# Shaping a minibinder against a DUF3224 protein

The target is a DUF3224 domain-containing protein from Micromonosporaceae: MTERATGTFTTAFEPLTSDDETIGRMRVRKTISGDLTGSGVAEMMSVGTAVEGSAGYVAIDRITGTLGGRQGSFVLQHFGLMARGQGTLTVSVVPDSGTGELTGLTGFFDIVNENGVHTYTFDYELS

The starting design is a 90-residue helical minibinder: DRRERVERQYERLARFLARLRERGRGSPGPDDFDWDIIILFLLFQPLFYIDPERAVEVVEDIAETTRDEQIRRFLEALLEEFRREIRRRR

Here is the predicted structure of the unmutated complex.
């Protein structure tokens, strides 16, 4: 059965220089509130192109906290593309990354960024 | 040549910053704040690799003048990283 969690999070971006000047590296720290409450630390890599508004990023994002009263941790994988200003984003639970009461967690995040506020909808299942 | 490439990159940066200011003044659509930060970093990083001291000066100037607190915090973090990398190379 699919369950739904909603809430907000805030982010802090920590840019990192890298050996490849064409790849942007950042650490992103999150404070998460709502049905999922806790923290996250992500490692992000990104690349731009010669075309304005076309770029991509990936990230691995470890979340620790409480989801619907269940304590544990899990990992999200981000896959984002921007094509001439039109973006798509997939954020999925890495299979078998759940620990503690979140063992067997699967699901997808949907994120809306509005006026500096990140709102999420997390559709998930526990097996 | 290298100078032309650098000036084109600064022109791209300037155009992007102008778009950010326009969005902040009264047309806040759904924005991808994370994308704004990602793109801003991607525009600055090549400039740092070519002329790190100039890149630091430009980041400082923008951080002092922006009215967007989240952009300012990112730029301050970027300054810290650029300055750390400059010291590491010495």
């Amino acid at each position: 059965m699919t369950e739904r969690a909603t809430g907000t999070f805030t982010t802090a971006f920590e840019p990192l220089t890298s050996d490849d000047e064409t790849i942007g590296r950042m650490r992103v720290r999150k404070t998460i509130s709502g049905d999922l409450t806790g923290s996250g630390v992500a490692e992000m890599m990104s690349v731009g192109t010669a075309v304005e508004g076309s770029a991509g990023y990936v990230a691995i994002d470890r979340i620790t906290g409480t989801l619907g009263g269940r304590q544990g941790s899990f990992v999200l994988q981000h896959f984002g593309l921007m094509a001439r200003g039109q973006g798509t984003l997939t954020v999925s639970v890495v299979p078998d990354s759940g620990t503690g009461e979140l063992t067997g967690l699967t699901g997808f995040f949907d994120i809306v960024n509005e006026n500096g506020v990140h709102t999420y909808t997390f559709d998930y299942e526990l097996s | 040549d290298r100078r032309e490439r650098v000036e084109r990159q600064y022109e791209r940066l300037a155009r992007f910053l102008a778009r950010l200011r326009e969005r902040g003044r009264g047309s806040p659509g759904p924005d991808d704040f994370d994308w704004d930060i990602i793109i801003l970093f991607l525009l600055f990083q090549p400039l740092f690799y070519i002329d790190p001291e100039r890149a630091v000066e430009v980041v400082e100037d923008i951080a002092e003048t922006t009215r967007d607190e989240q952009i300012r915090r990112f730029l301050e973090a970027l300054l810290e990283e650029f300055r750390r990398e400059i010291r590491r190379r010495r």

The site consists of target strands and adjoining loops. Binder helix 2 lies across the strands, meeting target M26, M44 and Y57 and reaching the target's S18–E21 loop. Helix 4 covers target F13, P15 and T17, while helix 1 offers arginines to target T49 and E52.

All structures and outcomes here come from computational prediction and assessment of the interface, not from measurement. Each step edits the current lead, initially the starting design. Residues belong to the binder unless identified as the target's.

## Helices 2 and 4 around target P15–E21

Problem: What happens with L42V/E81K, which shortens a helix 2 side chain and reverses a helix 4 charge?

Solution: The pair is predicted to be harmful. V42 keeps leucine's contacts with target S46 and V47 and adds G48. K81 still lies along target P15–T17 but loses glutamate's hydrogen bonds to target T17, which F82 and E85 also leave. Thinner coverage of that threonine may contribute, though neither edit is isolated.

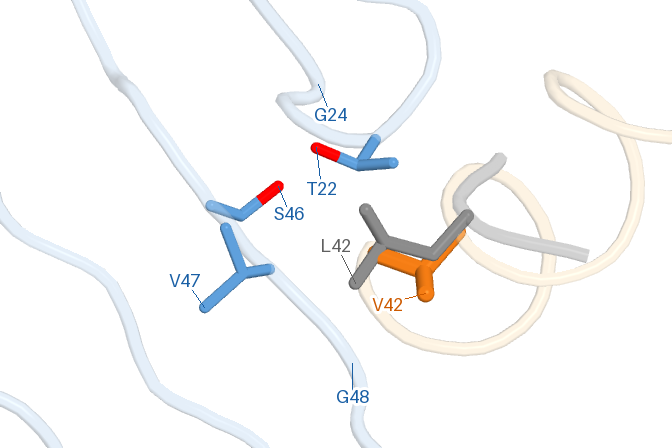
L42V beside target S46, V47 and G48, with the old side chain gray, the new one orange and target residues blue. Each close-up shows one of several predicted models, with close polar atoms joined by dashes; the text goes by what most predictions agree on, which may be fewer bonds.

Problem: How does helix 4 respond to A77P/E81D?

Solution: The modelled interface deteriorates sharply. P77 touches target P15 as alanine does, but the shorter D81 only grazes the target, and F82 and E85 again leave target T17. Lost reach and proline's tendency to disrupt helices are both plausible causes.

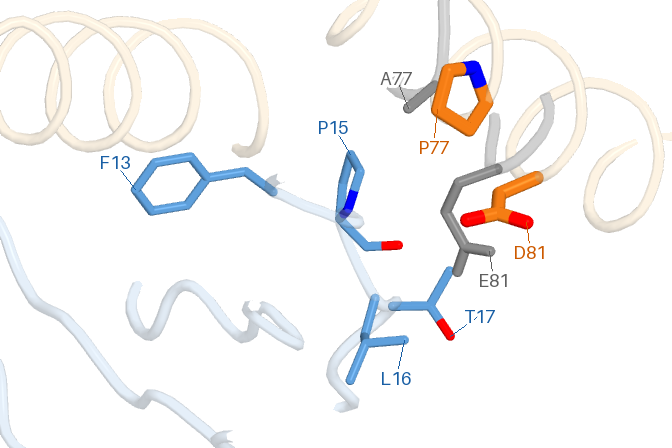
A77P/E81D near target F13, P15, L16 and T17.

Problem: What about F41H/Q45H/P46K, all on helix 2?

Solution: This design outperforms the start in silico and becomes the current lead. H41 preserves phenylalanine's packing. H45 keeps glutamine's hydrogen bond to the target I23 backbone, while trading the one to target E21 for bonds to target S18 and the D20 backbone. K46 and the unedited R5 form salt bridges with target E21. Hydrogen bonding and positive charge probably suit this acidic loop, and removing proline may steady the helix, but the edits share the credit.

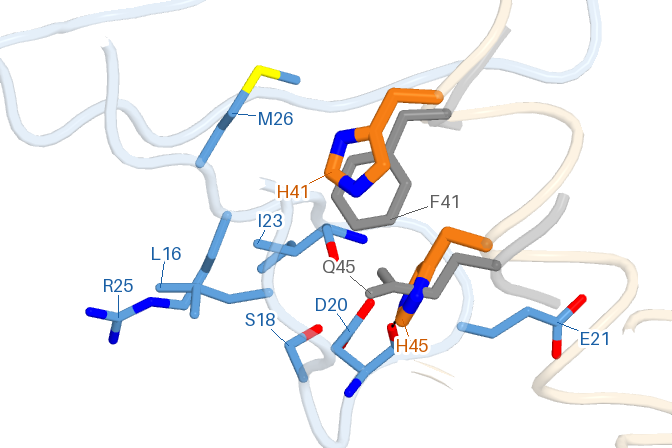
F41H/Q45H with target S18, D20, E21, I23 and M26.

Problem: Where does R19M/Q70M/L78E, on helices 1 and 4, take us?

Solution: It is predicted to be harmless, without benefit, so the current lead stays. M19 gives up the salt bridge to target E52, M70 loses a marginal contact, and E78 rests against target P15 as leucine does. That salt bridge appears dispensable.

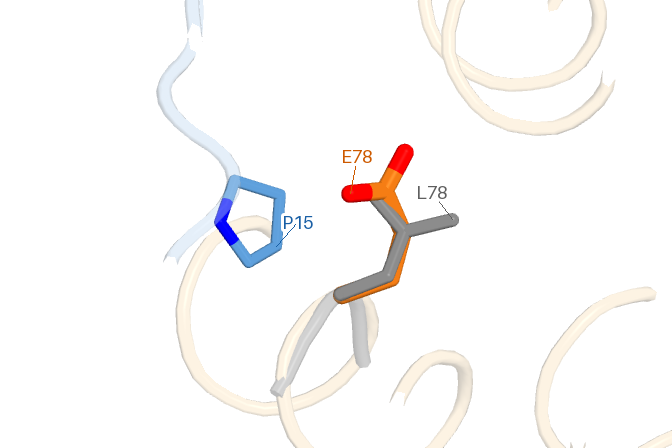
L78E beside target P15.

Problem: What should we expect from I38N/Y49L/L78F, across helices 2 and 4?

Solution: The combination is computed to be strongly unfavorable. I38 nestles against target M44 and Y57, which N38 hardly reaches. L49 stays on the acidic loop and F78 on target P15, but H45 loses its backbone bonds to target D20 and I23. A polar amide on a hydrophobic patch is a likely culprit, although the other edits may contribute.

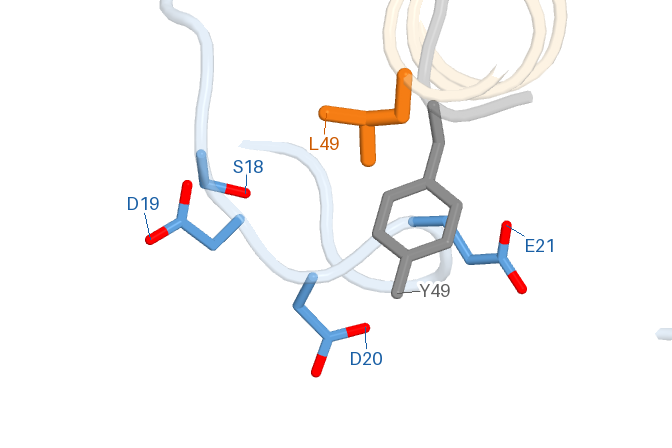
Y49L beside target S18, D19, D20 and E21.

Problem: And Y49H/E81F, on the same two helices?

Solution: The modelled interface improves, and both edits join the current lead. H49 keeps tyrosine's contact with target E21, shifts from target D20 to D19, and hydrogen-bonds to the target S18 backbone. F81 sacrifices glutamate's hydrogen bonds but covers target P15 as well as L16 and T17. Those bonds are apparently replaceable, perhaps by aromatic packing, perhaps by H49's contribution.

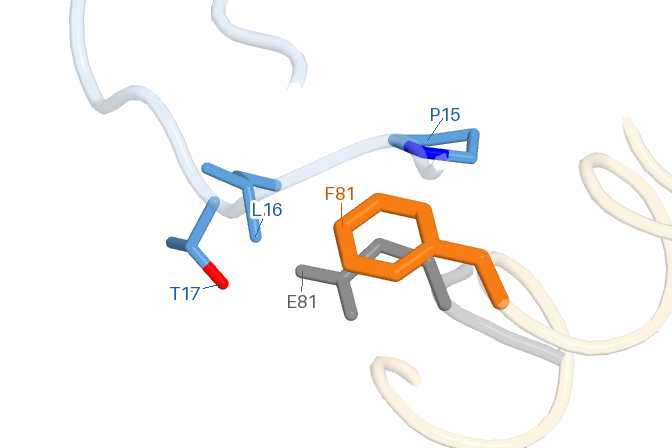
E81F with target P15, L16 and T17.

## The binder loop and neighboring helices

Problem: What follows from P28E/Q70K/A77R, which adds charges to the loop before helix 2 and to helix 4?

Solution: The computed effect is neutral, and the edits are set aside. E28 brushes target N113 and E114, and position 70 remains peripheral. R77 reaches further than alanine to bond with the target F13 backbone, and G29 bonds to target N113. Such bonds may merely replace those to water.

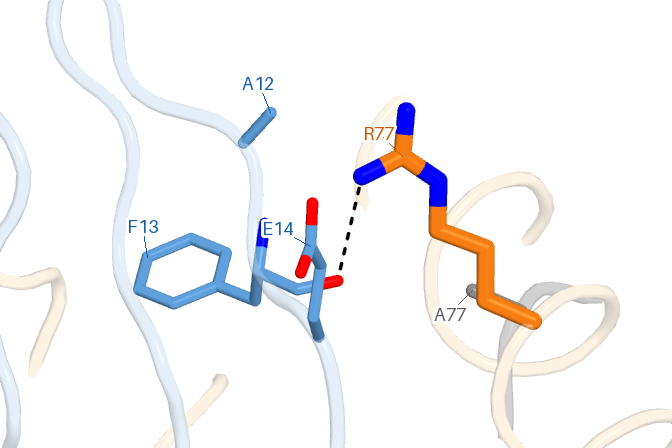
A77R near target A12, F13 and E14.

Problem: Suppose A77R accompanies two other loop edits, as P30K/D32R/A77R?

Solution: This step only matches the current lead in silico. Three previously marginal or detached positions now make contact: K30 with target V112 and E114, R32 with target L89, and R77 with target A12. Ordering these flexible side chains may cost what their packing gains.

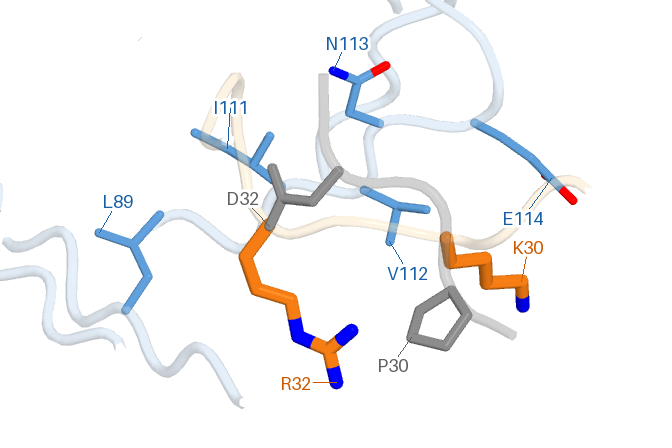
P30K/D32R near target L89, V112 and E114, with the old binder laid onto the new pose.

Problem: How does the loop pair fare with a helix 1 charge reversal, in E7R/P30K/D32R?

Solution: Again the prediction hardly moves, and nothing is kept. Position 7 stays clear of the target. K30 and R32 repeat their packing, R32 adds a salt bridge to target D110, and D31 and F33 bond to target N113. The contacts do not explain the lack of gain.

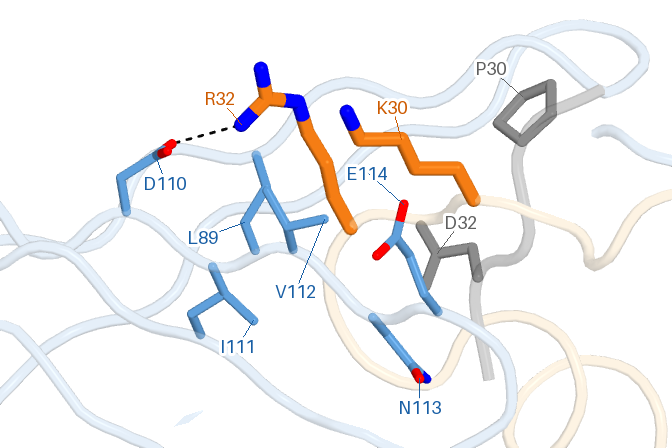
P30K/D32R near target L89, D110, V112 and E114, with the old binder superimposed on the new pose.

Problem: What does D32R/A77R do with P30 left in place?

Solution: It is predicted to be harmless but no advance. R32 again reaches target L89 and D110, while R77 only skims target A12–E14. R77's shifting contacts across these steps suggest it has no settled partner.

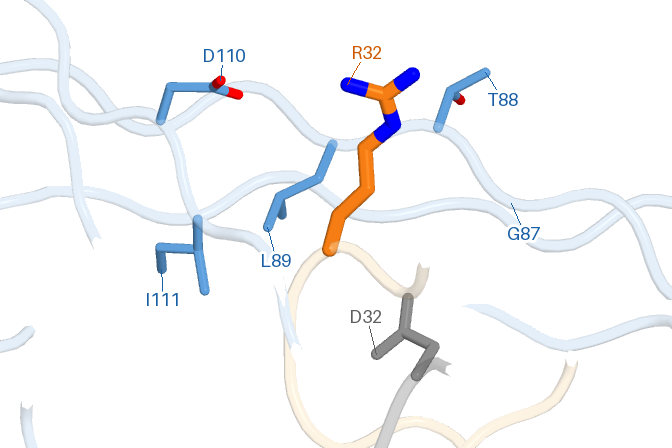
D32R near target L89 and D110, with the old binder overlaid on the new pose.

Problem: What comes of the conservative edits L20I/G24A/D61E, in helices 1 and 3?

Solution: The computed outcome is level, leaving the current lead in place. None of these positions holds a target contact before or after, and D34's new contacts with target T11 and F13 bring no evident benefit.

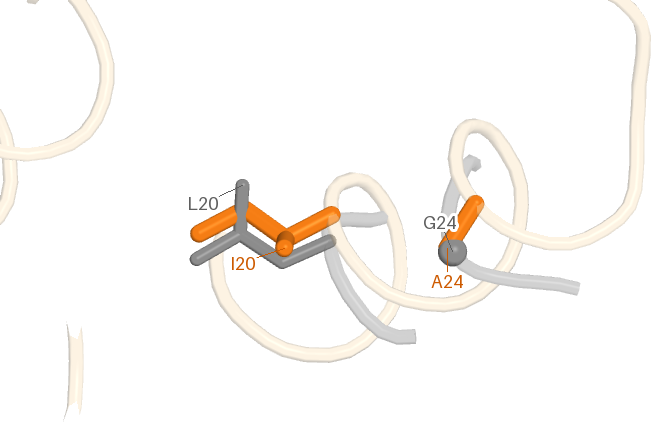
L20I/G24A, with no target residue close enough to draw.

## Helices 1 and 2, the target strands and target E52

Problem: How does R15L/W35Q/H41N, on helices 1 and 2, compare?

Solution: It underperforms in silico. W35 spreads across target A55–Y57 and G80–M82, whereas Q35 retains only target M82. N41 keeps target M26 but loses G24, and L15 drops the salt bridge to target E52. Small target alanine and glycine residues probably leave room that a broad ring fills well, although any of the three edits could contribute.

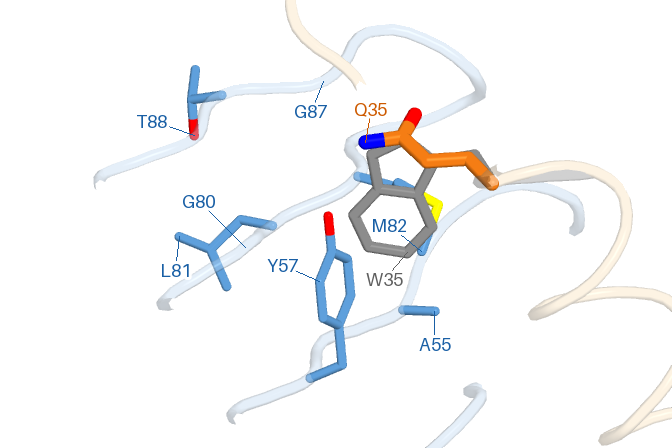
W35Q with target A55, Y57, G80, L81 and M82.

Problem: What of R19S/P30K, in helix 1 and the following loop?

Solution: The pair is computed to be neutral and is not adopted. S19 loses the bridge to target E52, and K30 merely brushes target G87. Once more, R19 seems optional.

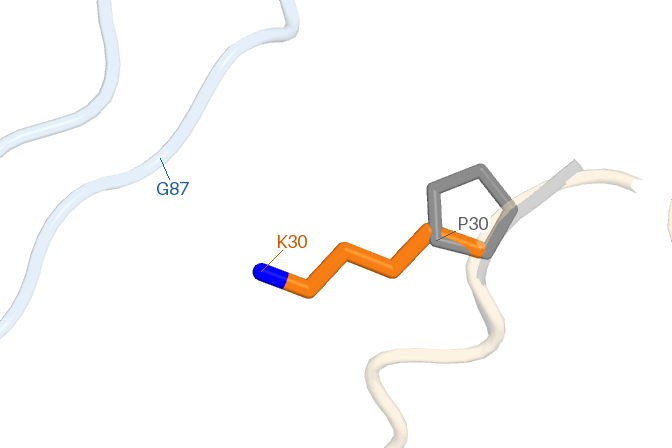
P30K beside target G87.

Problem: What if R19D/F33E's neighbor in the loop changes instead, with helix 3, as D32R/D61E?

Solution: The modelled interface holds steady, so the current lead stands. R32 exchanges aspartate's faint contact with target N113 for faint ones with target G87, L89 and I111, and position 61 remains detached. R32's bridge to target D110 is thus not a consistent feature.

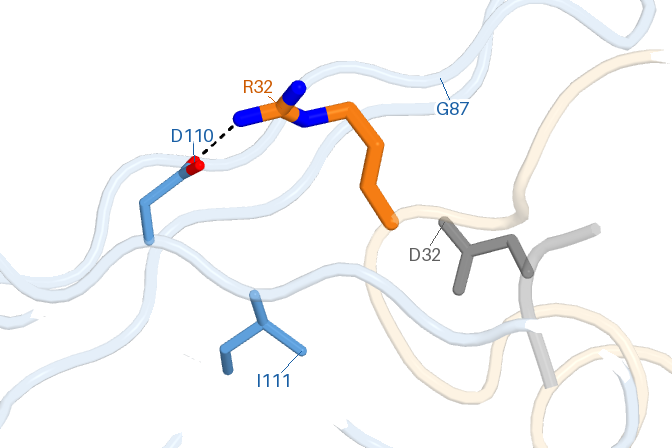
D32R near target G87, D110 and I111, with the old binder laid onto the new pose.

Problem: How do helices 1 and 2 take the added acids of R19D/F33E?

Solution: They are predicted to be harmless, though not carried forward. D19 loses the bridge to target E52. F33 only grazes target F13 and nearby residues, and E33 only target G116, so this ring probably has little packing to lose.

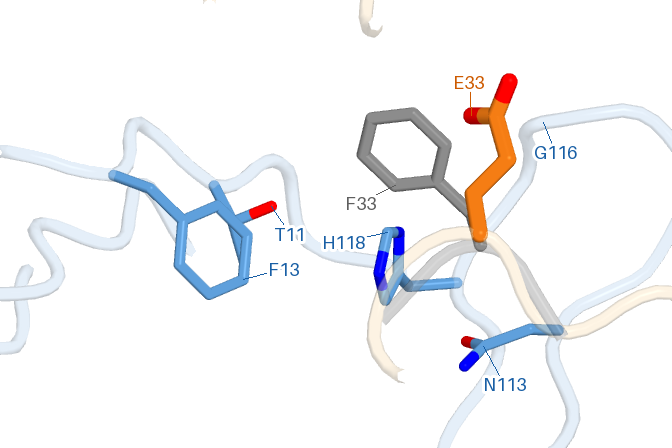
F33E near target T11, F13, N113, G116 and H118.

Problem: What happens when R15H/W35L/L42W alters helix 1 and moves the tryptophan along helix 2?

Solution: The exchange is computed to be unfavorable. L35, like Q35, retains only target M82. W42 leaves target S46, covers target V47–T49 and bonds to the target T22 backbone, while R12 loses its bond to target T49. H15 replaces the salt bridge to target E52 with a hydrogen bond. Hydrophobicity alone may be insufficient at 35, though both steps that replace W35 also replace R15.

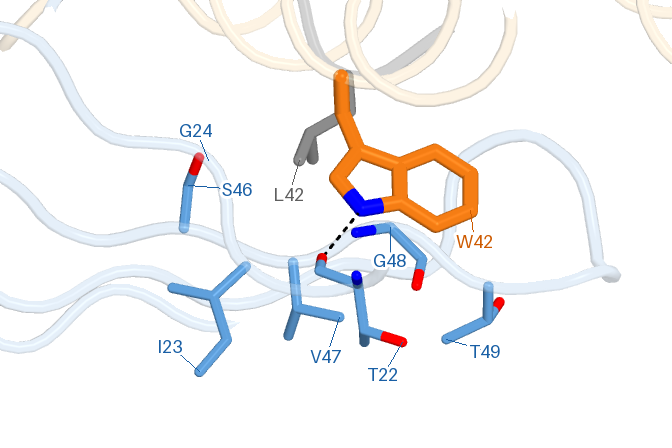
L42W with target T22, S46, V47, G48 and T49.

## Helix 4 over target P15–T17

Problem: What is the effect of L78A/F81Y, which trims one helix 4 side chain and adds a hydroxyl to another?

Solution: The pair is predicted to be harmful. A78 nearly loses leucine's contact with target P15. Y81 keeps phenylalanine's partners, but E85 no longer rests on target T17. Since E78 keeps its packing in a neutral step, insufficient reach at 78 is a reasonable suspect, though the hydroxyl may also matter.

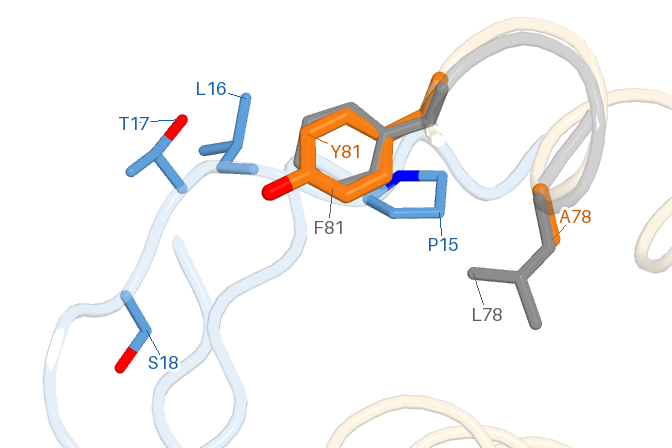
L78A/F81Y with target P15, L16, T17 and S18.

## The whole interface

The best design overall carries F41H/Q45H/P46K/Y49H/E81F, outperforms the start in silico and has a confidently predicted interface.

Its sequence is: DRRERVERQYERLARFLARLRERGRGSPGPDDFDWDIIILHLLFHKLFHIDPERAVEVVEDIAETTRDEQIRRFLEALLEFFRREIRRRR

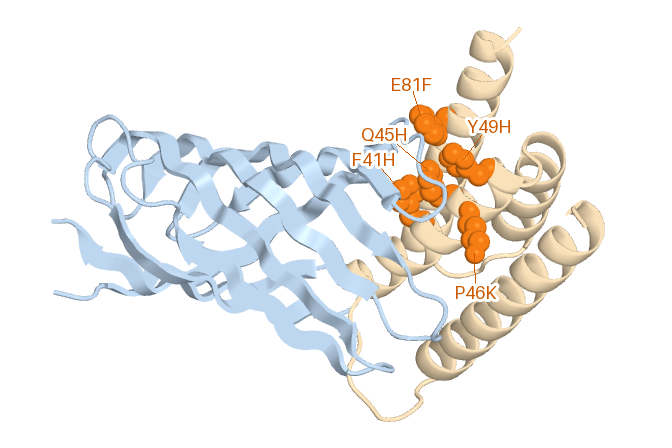
The final complex, with the target pale blue, the binder pale orange and side chains that differ from the start as orange spheres.

The predictions favor a hydrophobic center on helix 2: a broad ring at 35 over target A55–Y57 and G80–M82, and aliphatic side chains at 38 and 42. Toward the target's acidic loop, they favor the combination of histidines at 41, 45 and 49 with lysine at 46. On helix 4, they favor covering target P15–T17 with phenylalanine at 81 and a side chain longer than alanine at 78.

With the caution that these edits come in groups, the predictions argue against shrinking 35, making 38 polar, placing proline at 77, or using aspartate or lysine at 81. R19's salt bridge appears expendable, and extra contacts from the binder loop bring no predicted gain.